Study Questions on a Nanobody Against a Phosphoribosylpyrophosphate Synthetase

The target is phosphoribosylpyrophosphate synthetase from Bacteroidota.

Target sequence (possibly one domain of the protein): MKSYDTLSEAINDMTSRGYEHDFQIENDYIKSSKGIKLGPKEFEIIEIHRFEGMSSTDDNEILFVIESNDGTKGYIIDAYGVYGDNISPELLTKFKEKY

Starting nanobody, numbered straight along the chain: DVQLVESGGGLVQPGGSLRLSCAASGDTSYIKLMGWYRQAPGKQRELVATIDNDGNASYADSVKGRFTISRDNAKNTVYLQMNSLRPEDTAVYYCNALDVRRGGGLRWYWGQGTLVTVSS

This is the structural model for those sequences.
Amino acid sequence: MKSYDTLSEAINDMTSRGYEHDFQIENDYIKSSKGIKLGPKEFEIIEIHRFEGMSSTDDNEILFVIESNDGTKGYIIDAYGVYGDNISPELLTKFKEKY
Amino acid sequence: DVQLVESGGGLVQPGGSLRLSCAASGDTSYIKLMGWYRQAPGKQRELVATIDNDGNASYADSVKGRFTISRDNAKNTVYLQMNSLRPEDTAVYYCNALDVRRGGGLRWYWGQGTLVTVSS
């Protein structure tokens, strides 16, 4: 499993490893900037990387490395610790187990 | 929203140098990473360099040792110092910024791009 010391290093390596899709969490799916939508059963979290900022604990981030059932490769970055109110229970369960 | 404005592109001879700037404005409190990408004619956009809020930088192999990314956190500005330029560095250079919020909200903001041409 890869290990990264910084968010900058991790994002650089995501690109070089072909994990190019930048997914964000929406209510009941994740969606890339190119419009790809994946429901909770359509992808797996295959790596998790945590980063702690030097200025405060509020600068902490977590990187989820995502691979879809059909081979789409991407990632999600979240500010550590709390999912938003607009996430479905099924999608929340998928990410909550990795914290 | 975040706005990104690039500057510093232009025509330069092989072996020359340019310094690109990217100023971020608007709601910049949640920006966690800034970077430079480039797109040459007929090619896909590729990562050049990234830098986080703590100043940790990473580079594509093709530019290591020639390009330096830096940032001024007080100005919300990142710079790309490009030295020993080659014709294959010719591209539109795009600044971007990663906004990360609690609850899995991430968003990339992109600038409009600045053209760098390396030619005799």

Everything here is computed, structures and outcomes alike: a structure prediction model's score for the interface, not a laboratory test, decides whether a variant counts as better or worse.

Q: The first baseline is the starting nanobody. One variant combines Y59F in CDR2 with L98M and G104F in CDR3. How does it compare?

A: It is predicted to bind about as well as the baseline, which stays unchanged. F59 keeps the backbone hydrogen bond that Y59 makes to target N12. M98 now packs against target L7 and I77, where L98 only grazes them. In exchange, G104 gives up backbone hydrogen bonds to target I25 and D78, and F104 merely comes near Q24. Nearby, binder L106 loses its packing on I76 and I77 but gains a backbone hydrogen bond to Q24, while G103 loses its backbone bond to D78. The gains and losses may roughly cancel.

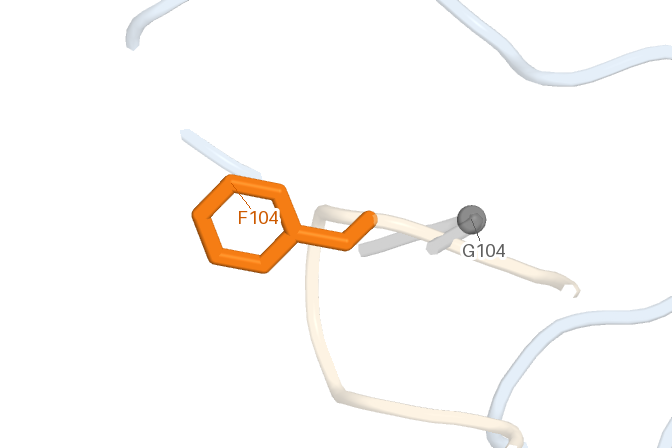
Close-up of G104F with the old binder laid onto the new pose, the old side chain in gray and the new one in orange; the target's residues would be blue, but none is close enough to be drawn. Each close-up shows one of several predicted models, with close polar atoms joined by dashes; the text counts only contacts that most of the models share.

Q: V100 sits in CDR3. What does the single mutation V100I do to the same baseline?

A: It makes a poorer predicted binder, so V100 stays. In the baseline, V100 packs against target I77, D78 and A79. With isoleucine, the model no longer places the binder with confidence, so there are no new contacts to read. Both side chains are greasy and differ little in size, and the contacts don't explain the drop.

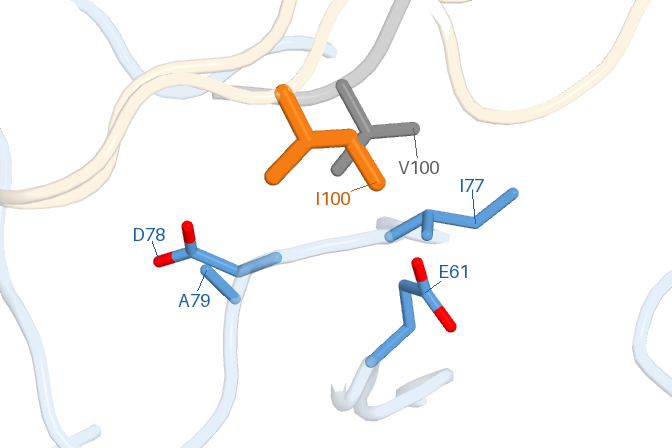
Close-up of V100I, with target residues E61, I77, D78 and A79 drawn.

Q: The next variant joins N56L in CDR2 to R101H and R102Y in CDR3. Better or worse than the starting baseline?

A: Worse: weaker binding is predicted, and the baseline holds. There, N56 packs on target T6 and makes a backbone hydrogen bond to S8, R101 pairs backbone to backbone with A79, and R102 forms a salt bridge with D58. None of these can be traced in the variant, whose placement is uncertain. Tyrosine carries no positive charge to pair with D58, which may be part of the problem, but the three mutations are not separated.

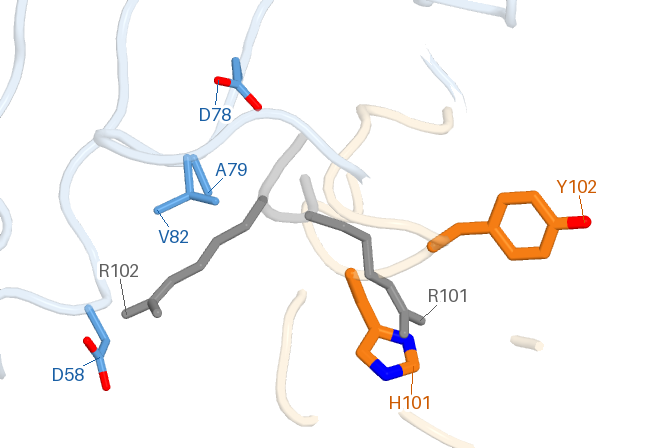
Close-up of R102Y and R101H, the variant laid onto the earlier design's pose, with target residues D58, D78, A79 and V82 drawn.

Q: S58 lies in CDR2. What happens when S58F is made alone?

A: The variant is predicted to bind more weakly and is not kept. S58 is busy in the baseline: its backbone and its side chain both hydrogen-bond to target S8, its side chain also bonds to the backbone of E9, and it packs on S8 and N12. The model finds no reliable arrangement for F58. Phenylalanine is much larger than serine, so its bulk probably suits this close contact poorly.

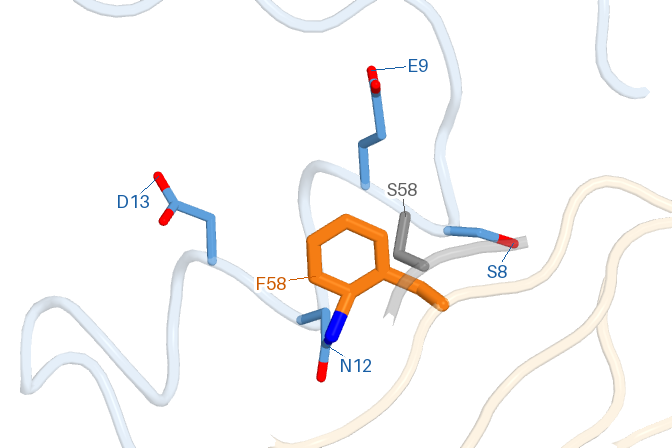
Close-up of S58F, with target residues S8, E9, N12 and D13 drawn.

Q: G103 is a CDR3 glycine. How does the lone mutation G103R fare?

A: It gives a poorer predicted binder, and G103 remains. The baseline glycine has a backbone hydrogen bond to target D78. Once arginine replaces it, the predicted complex is too uncertain to show whether that bond survives. An arginine could in principle attract the negative D78, so charge offers no obvious objection; the sheer size of the new side chain is the likelier difficulty.

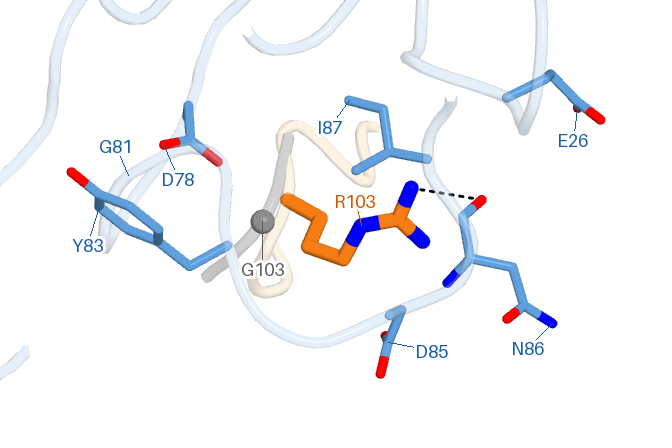
Close-up of G103R, with target residues E26, D78, G81, Y83, D85, N86 and I87 drawn.

Q: Three CDR3 mutations come together next: V100L, G104Y and L106I. Does the variant improve on the starting baseline?

A: No, its predicted binding is weaker, and nothing carries forward. The baseline has V100 packed on target I77, D78 and A79, G104 joined by backbone hydrogen bonds to I25 and D78, and L106 packed on F23, I76 and I77. The variant has no dependable pose. V100L and L106I both swap one greasy side chain for another, while G104Y puts a large ring where there was no side chain. That last change may be the most disruptive, though this variant cannot prove it.

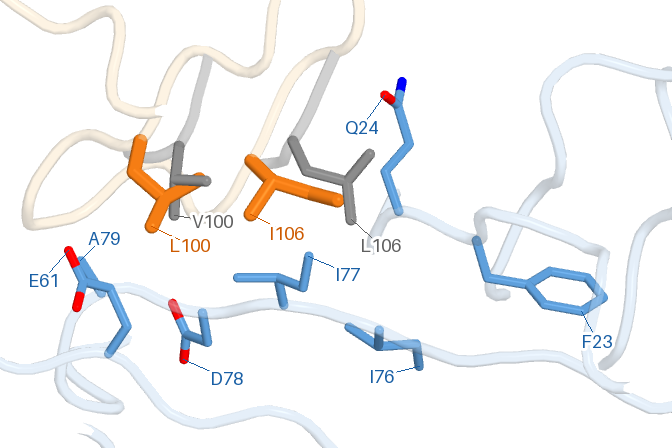
Close-up of L106I and V100L, with target residues F23, Q24, E61, I76, I77, D78 and A79 drawn.

Q: D52 sits in CDR2. What does D52L do by itself?

A: It is predicted to weaken binding, so D52 is retained. In the baseline this aspartate makes only slight contact with target T6, L7 and S8, and the model cannot settle on a pose for the leucine version. Leucine removes a negative charge and adds a greasy surface near the polar T6 and S8, which may be unfavorable. Contacts this light do not fully account for the result.

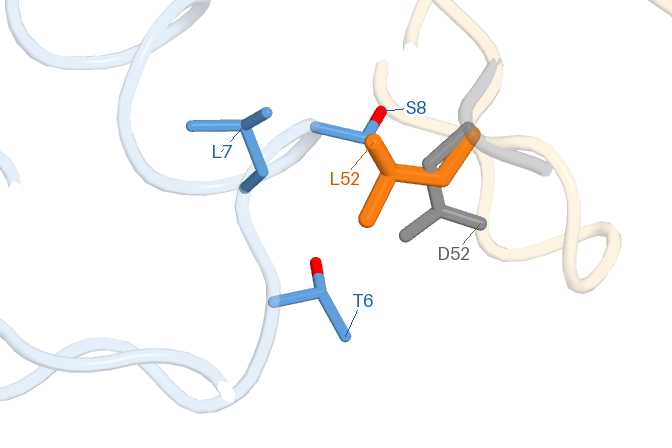
Close-up of D52L, the variant laid onto the earlier design's pose, with target residues T6, L7 and S8 drawn.

Q: Now take T50R and S58K in CDR2 with G103A in CDR3. Where does this variant land?

A: Below the baseline: it is a poorer predicted binder. T50 normally hydrogen-bonds to target S8 through both backbone and side chain. S58 bonds to S8 and E9 and packs on S8 and N12, and G103 reaches D78 through its backbone. No trustworthy interface emerges after the mutations. Two small, uncharged side chains become long, positive ones, and that added size may be hard to fit, but no single mutation can be blamed.

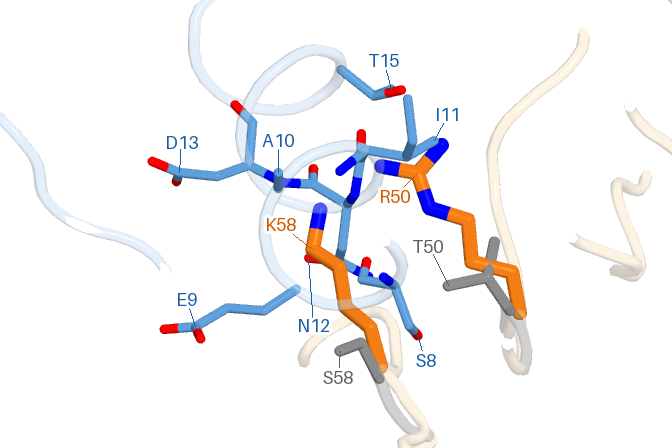
Close-up of S58K and T50R, the variant laid onto the earlier design's pose, with target residues S8, E9, A10, I11, N12, D13 and T15 drawn.

Q: Another variant pairs D52F in CDR2 with G104V and W108R in CDR3. What is predicted?

A: Weaker binding, so the starting nanobody is still the baseline. Before the change, D52 only skims T6, L7 and S8 of the target, G104 makes backbone hydrogen bonds to I25 and D78, and W108 packs on I11 and D22 while hydrogen-bonding to Y75. Afterwards the complex cannot be modelled confidently. Arginine lacks tryptophan's broad aromatic surface, a plausible loss beside I11, but the mutations are tested only as a group.

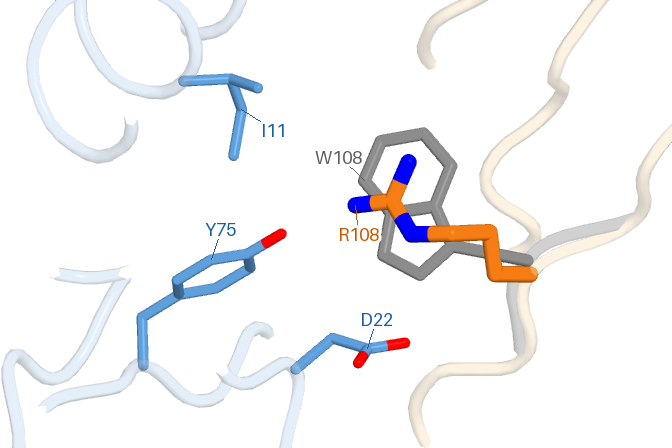
Close-up of W108R, the variant laid onto the earlier design's pose, with target residues I11, D22 and Y75 drawn.

Q: N56L returns, this time with V100K and R102Y in CDR3. Does this variant do better than the baseline?

A: It is predicted to bind more weakly and is set aside. The baseline contacts at stake are N56 with target T6 and S8, V100 with I77, D78 and A79, and the salt bridge from R102 to D58. Again the model offers no settled pose. Lysine places a positive charge where valine packs against the greasy I77 and A79, which may hurt; the other two mutations could matter as well.

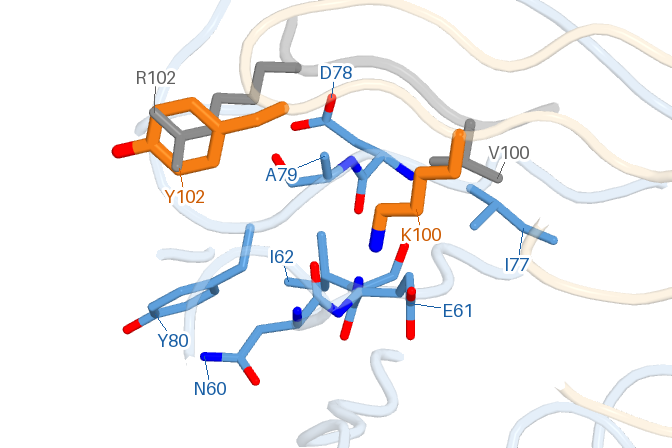
Close-up of V100K and R102Y, the variant laid onto the earlier design's pose, with target residues N60, E61, I62, I77, D78, A79 and Y80 drawn.

Q: The next trio is Y59W in CDR2 with G104T and L106P in CDR3. How does it compare with the starting nanobody?

A: It is a better predicted binder, and all three mutations enter the new baseline. W59 keeps the backbone hydrogen bond to target N12. T104 loses the glycine's backbone bonds to I25 and D78 and only comes near Y83 and N86. P106 gives up F23 but packs on Q24, I25, I76, I77 and D78. Elsewhere, L47 gains packing on I11, L98 on I77, and W108 a backbone bond to Q24. On the debit side, D54 loses its bond to M54, V100 its packing on I77, and G103 its bond to D78. The wider packing at 106 may help, but the trio does not isolate it.

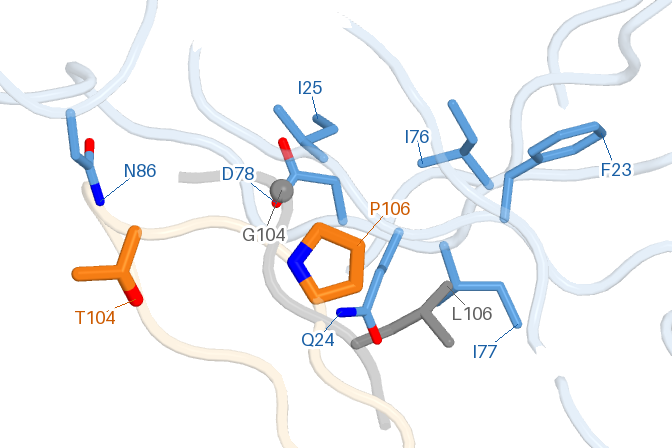
Close-up of L106P and G104T, with target residues F23, Q24, I25, I76, I77, D78 and N86 drawn.

Q: Starting from that new baseline, a variant adds S58N in CDR2 with G103Q and W108Q in CDR3. What follows?

A: Predicted binding becomes far weaker, and the baseline is unchanged. In it, S58 bonds to target S8 and E9 and packs on N12, G103 pairs backbone to backbone with G84, and W108 packs on D22 with a backbone hydrogen bond to Q24. The variant's interface cannot be resolved. Glutamine has none of tryptophan's aromatic surface, which may contribute to the large drop, but all three positions changed at once.

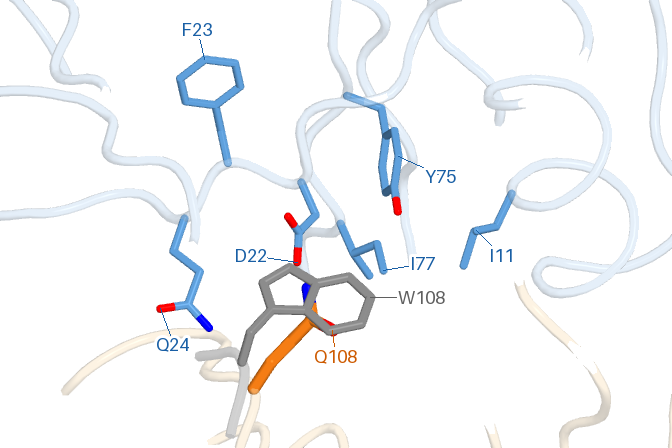
Close-up of W108Q, with target residues I11, D22, F23, Q24, Y75 and I77 drawn.

Q: Consider N56D and W59Y in CDR2 together with V100I in CDR3. Does the balance shift?

A: Hardly: the variant is level with the baseline, which is kept. D56 still packs on target T6 and gains a backbone hydrogen bond to S8. Y59 keeps the backbone bond to N12, and I100 adds I77 to the existing packing on D78 and A79. Against that, R102 loses its salt bridge with D58, and P106 no longer packs on I76. These modest changes may offset one another.

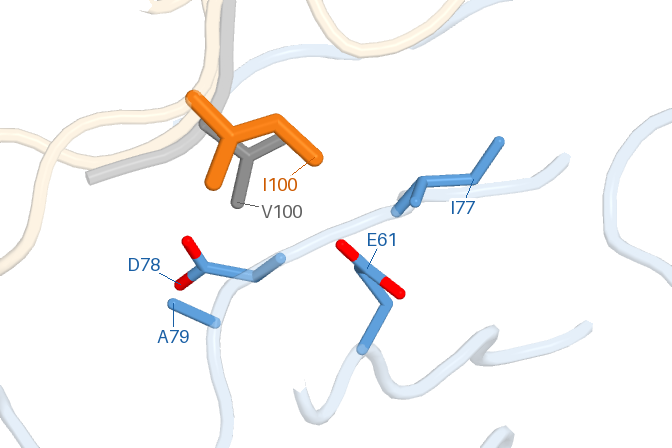
Close-up of V100I, with target residues E61, I77, D78 and A79 drawn.

Q: Position 106, in CDR3, now holds proline. What does P106Y do alone?

A: It is predicted to bind more tightly, and Y106 joins the baseline. The tyrosine's side chain hydrogen-bonds to the backbone of target D22, F23 and Y75, and it packs on D22, F23, Q24, Y75, I76 and I77. Its own backbone bonds to Q24. V100 regains I77, and W108 regains I11 and its hydrogen bond to Y75, though W108's backbone bond to Q24 goes. L47 also leaves I11, and W110 leaves S33. Tyrosine joins an aromatic ring to a polar group, which likely suits this mixed surface.

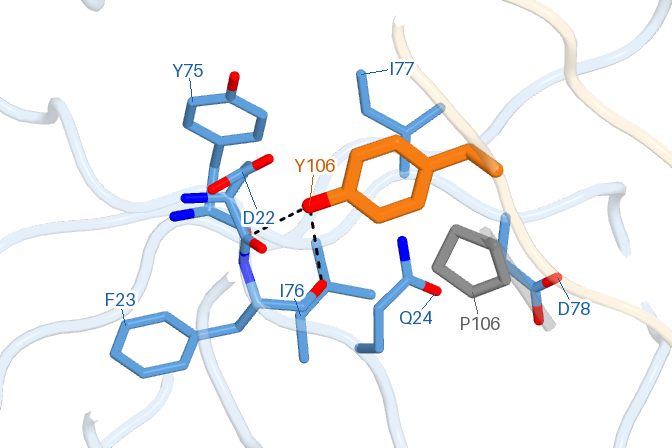
Close-up of P106Y, with target residues D22, F23, Q24, Y75, I76, I77 and D78 drawn.

Q: Building on Y106, a variant combines N56D, W59Y and Y106Q. Is it an improvement?

A: It is a poorer predicted binder, so Y106 stays. Here the new contacts are visible. Q106 still hydrogen-bonds to the backbone of target F23 and Y75 and to Q24, and adds a backbone pairing with I77, but its packing shrinks to D22, Y75 and I77. D56 holds T6 and S8, and Y59 bonds to N12. K32 even gains a salt bridge with E61, S58 packs on S8, and G103 bonds to D78, while W108 loses its bond to Y75. Losing the aromatic ring at 106 is the likeliest cause, though not an isolated one.

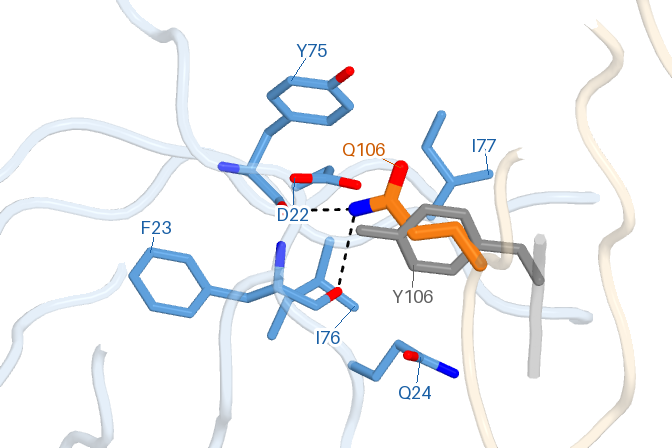
Close-up of Y106Q, with target residues D22, F23, Q24, Y75, I76 and I77 drawn.

Q: What does W59Y do when tested alone in the Y106 baseline?

A: No real change is predicted, and W59 is kept. Tryptophan and tyrosine both sit lightly against target N12. Both are large and aromatic, so either seems to serve equally well here.

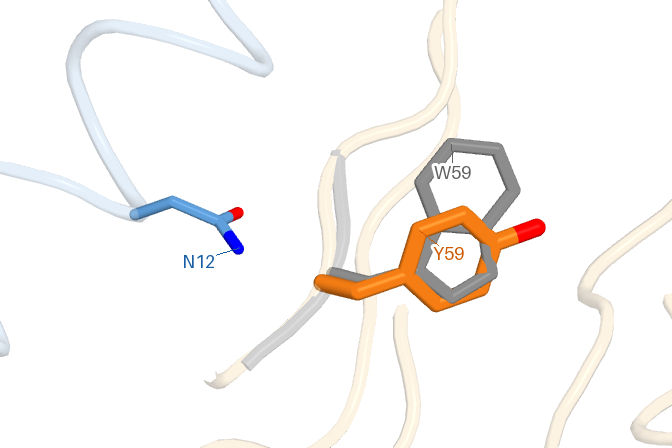
Close-up of W59Y, with target residue N12 drawn.

Q: And Y106K, also as a single mutation?

A: This one is predicted to bind far more weakly, leaving the baseline as it was. Y106 brings its packing on D22 through Q24 and Y75 through I77 of the target, plus several hydrogen bonds. With lysine, the model loses confidence in the whole arrangement. A flexible, charged chain cannot replace an aromatic ring against F23, I76 and I77, which probably explains much of the fall.

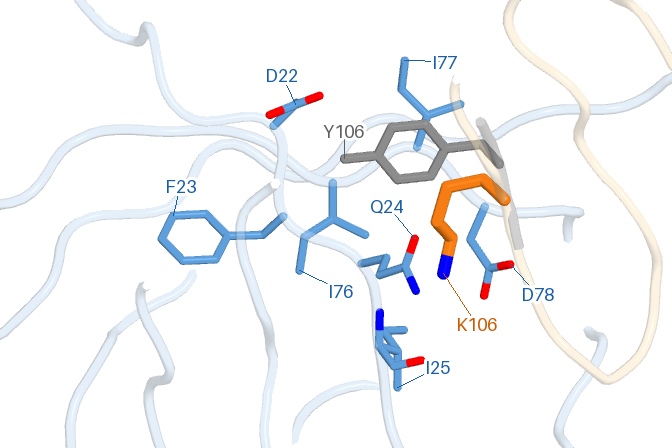
Close-up of Y106K, with target residues D22, F23, Q24, I25, I76, I77 and D78 drawn.

Q: The next variant makes S58A in CDR2 with V100I and T104E in CDR3. How does it compare?

A: It is predicted to bind more tightly, and its three mutations are carried forward. A58 gives up serine's hydrogen bonds to target S8, E9 and N12 but still packs on S8 and N12. I100 keeps I77, D78 and A79 and adds E61. Position 104 has no steady target contact before or after. D52 gains a backbone bond to S8, whereas L33 loses I11, T50 a hydrogen bond to S8, and W108 its packing on D22. The larger greasy side chain at 100 may help, but the group leaves the credit undivided.

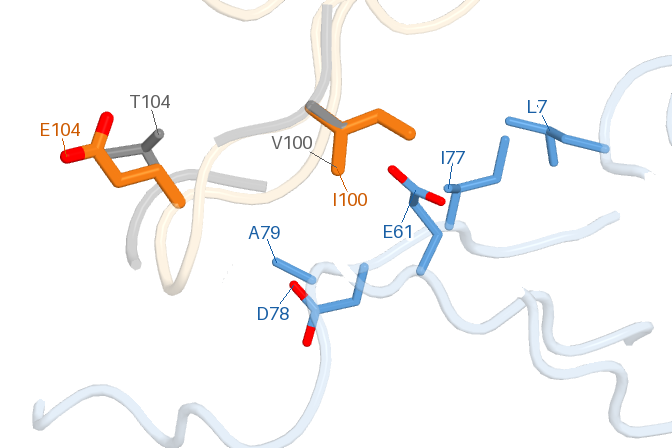
Close-up of V100I and T104E, with target residues L7, E61, I77, D78 and A79 drawn.

Q: From this baseline, a variant takes I51R and D52L in CDR2 plus Y106I in CDR3. What is the outcome?

A: Far weaker binding is predicted, and the baseline is not replaced. I51 only brushes target S8, D52 holds S8 through a backbone hydrogen bond, and Y106 packs across D22 to Q24 and Y75 to I77 while bonding to F23, Q24 and Y75. The variant yields no believable pose. Isoleucine is greasy but has neither the ring nor the polar group of tyrosine, a likely cost, shared in unknown proportion with the CDR2 mutations.

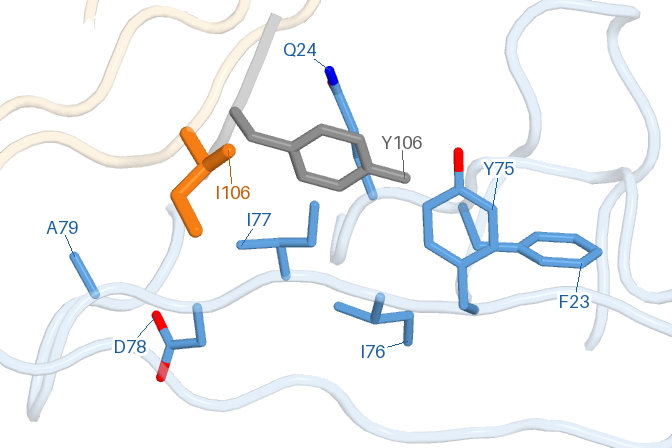
Close-up of Y106I, with target residues F23, Q24, Y75, I76, I77, D78 and A79 drawn.

The best design overall is therefore the last baseline, which differs from the starting nanobody by S58A, Y59W, V100I, G104E and L106Y. It is predicted to bind far more tightly than the start, though its modelled interface is only moderately confident.

Final sequence: DVQLVESGGGLVQPGGSLRLSCAASGDTSYIKLMGWYRQAPGKQRELVATIDNDGNAAWADSVKGRFTISRDNAKNTVYLQMNSLRPEDTAVYYCNALDIRRGEGYRWYWGQGTLVTVSS

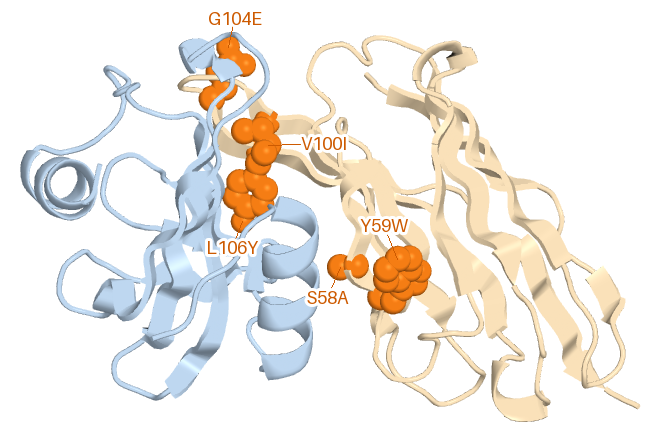
The whole final complex, with the target in pale blue, the binder in pale orange and the side chains that differ from the start as orange spheres.

What does this target want from a binder? The predictions favor an aromatic side chain with a polar group at binder position 106, facing target D22 to Q24 and Y75 to I77. Tyrosine there is the best supported choice: it improves on proline by itself, lysine fails badly by itself, and glutamine and isoleucine appear only in losing groups. W108 is worth keeping beside I11 and Y75, since arginine and glutamine also appear only in losing groups.

Position 100 favors a greasy side chain against I77 and A79, but context matters: isoleucine loses alone in the starting design, yet belongs to the final one. Position 58, against S8 and N12, favors something small. Phenylalanine fails alone, while alanine is accepted within a winning group. G103 is best left as glycine, because arginine fails alone and alanine and glutamine fare no better in groups. D52 is also best kept, as leucine loses alone.

Other positions are more forgiving. Position 59 accepts tryptophan or tyrosine equally, and position 56 tolerates aspartate in a neutral group. Position 104 needs no steady contact in the final design. Above all, the predictions advise against bulk at 58 and 103 and against trading the aromatic ring at 106 for a charged chain.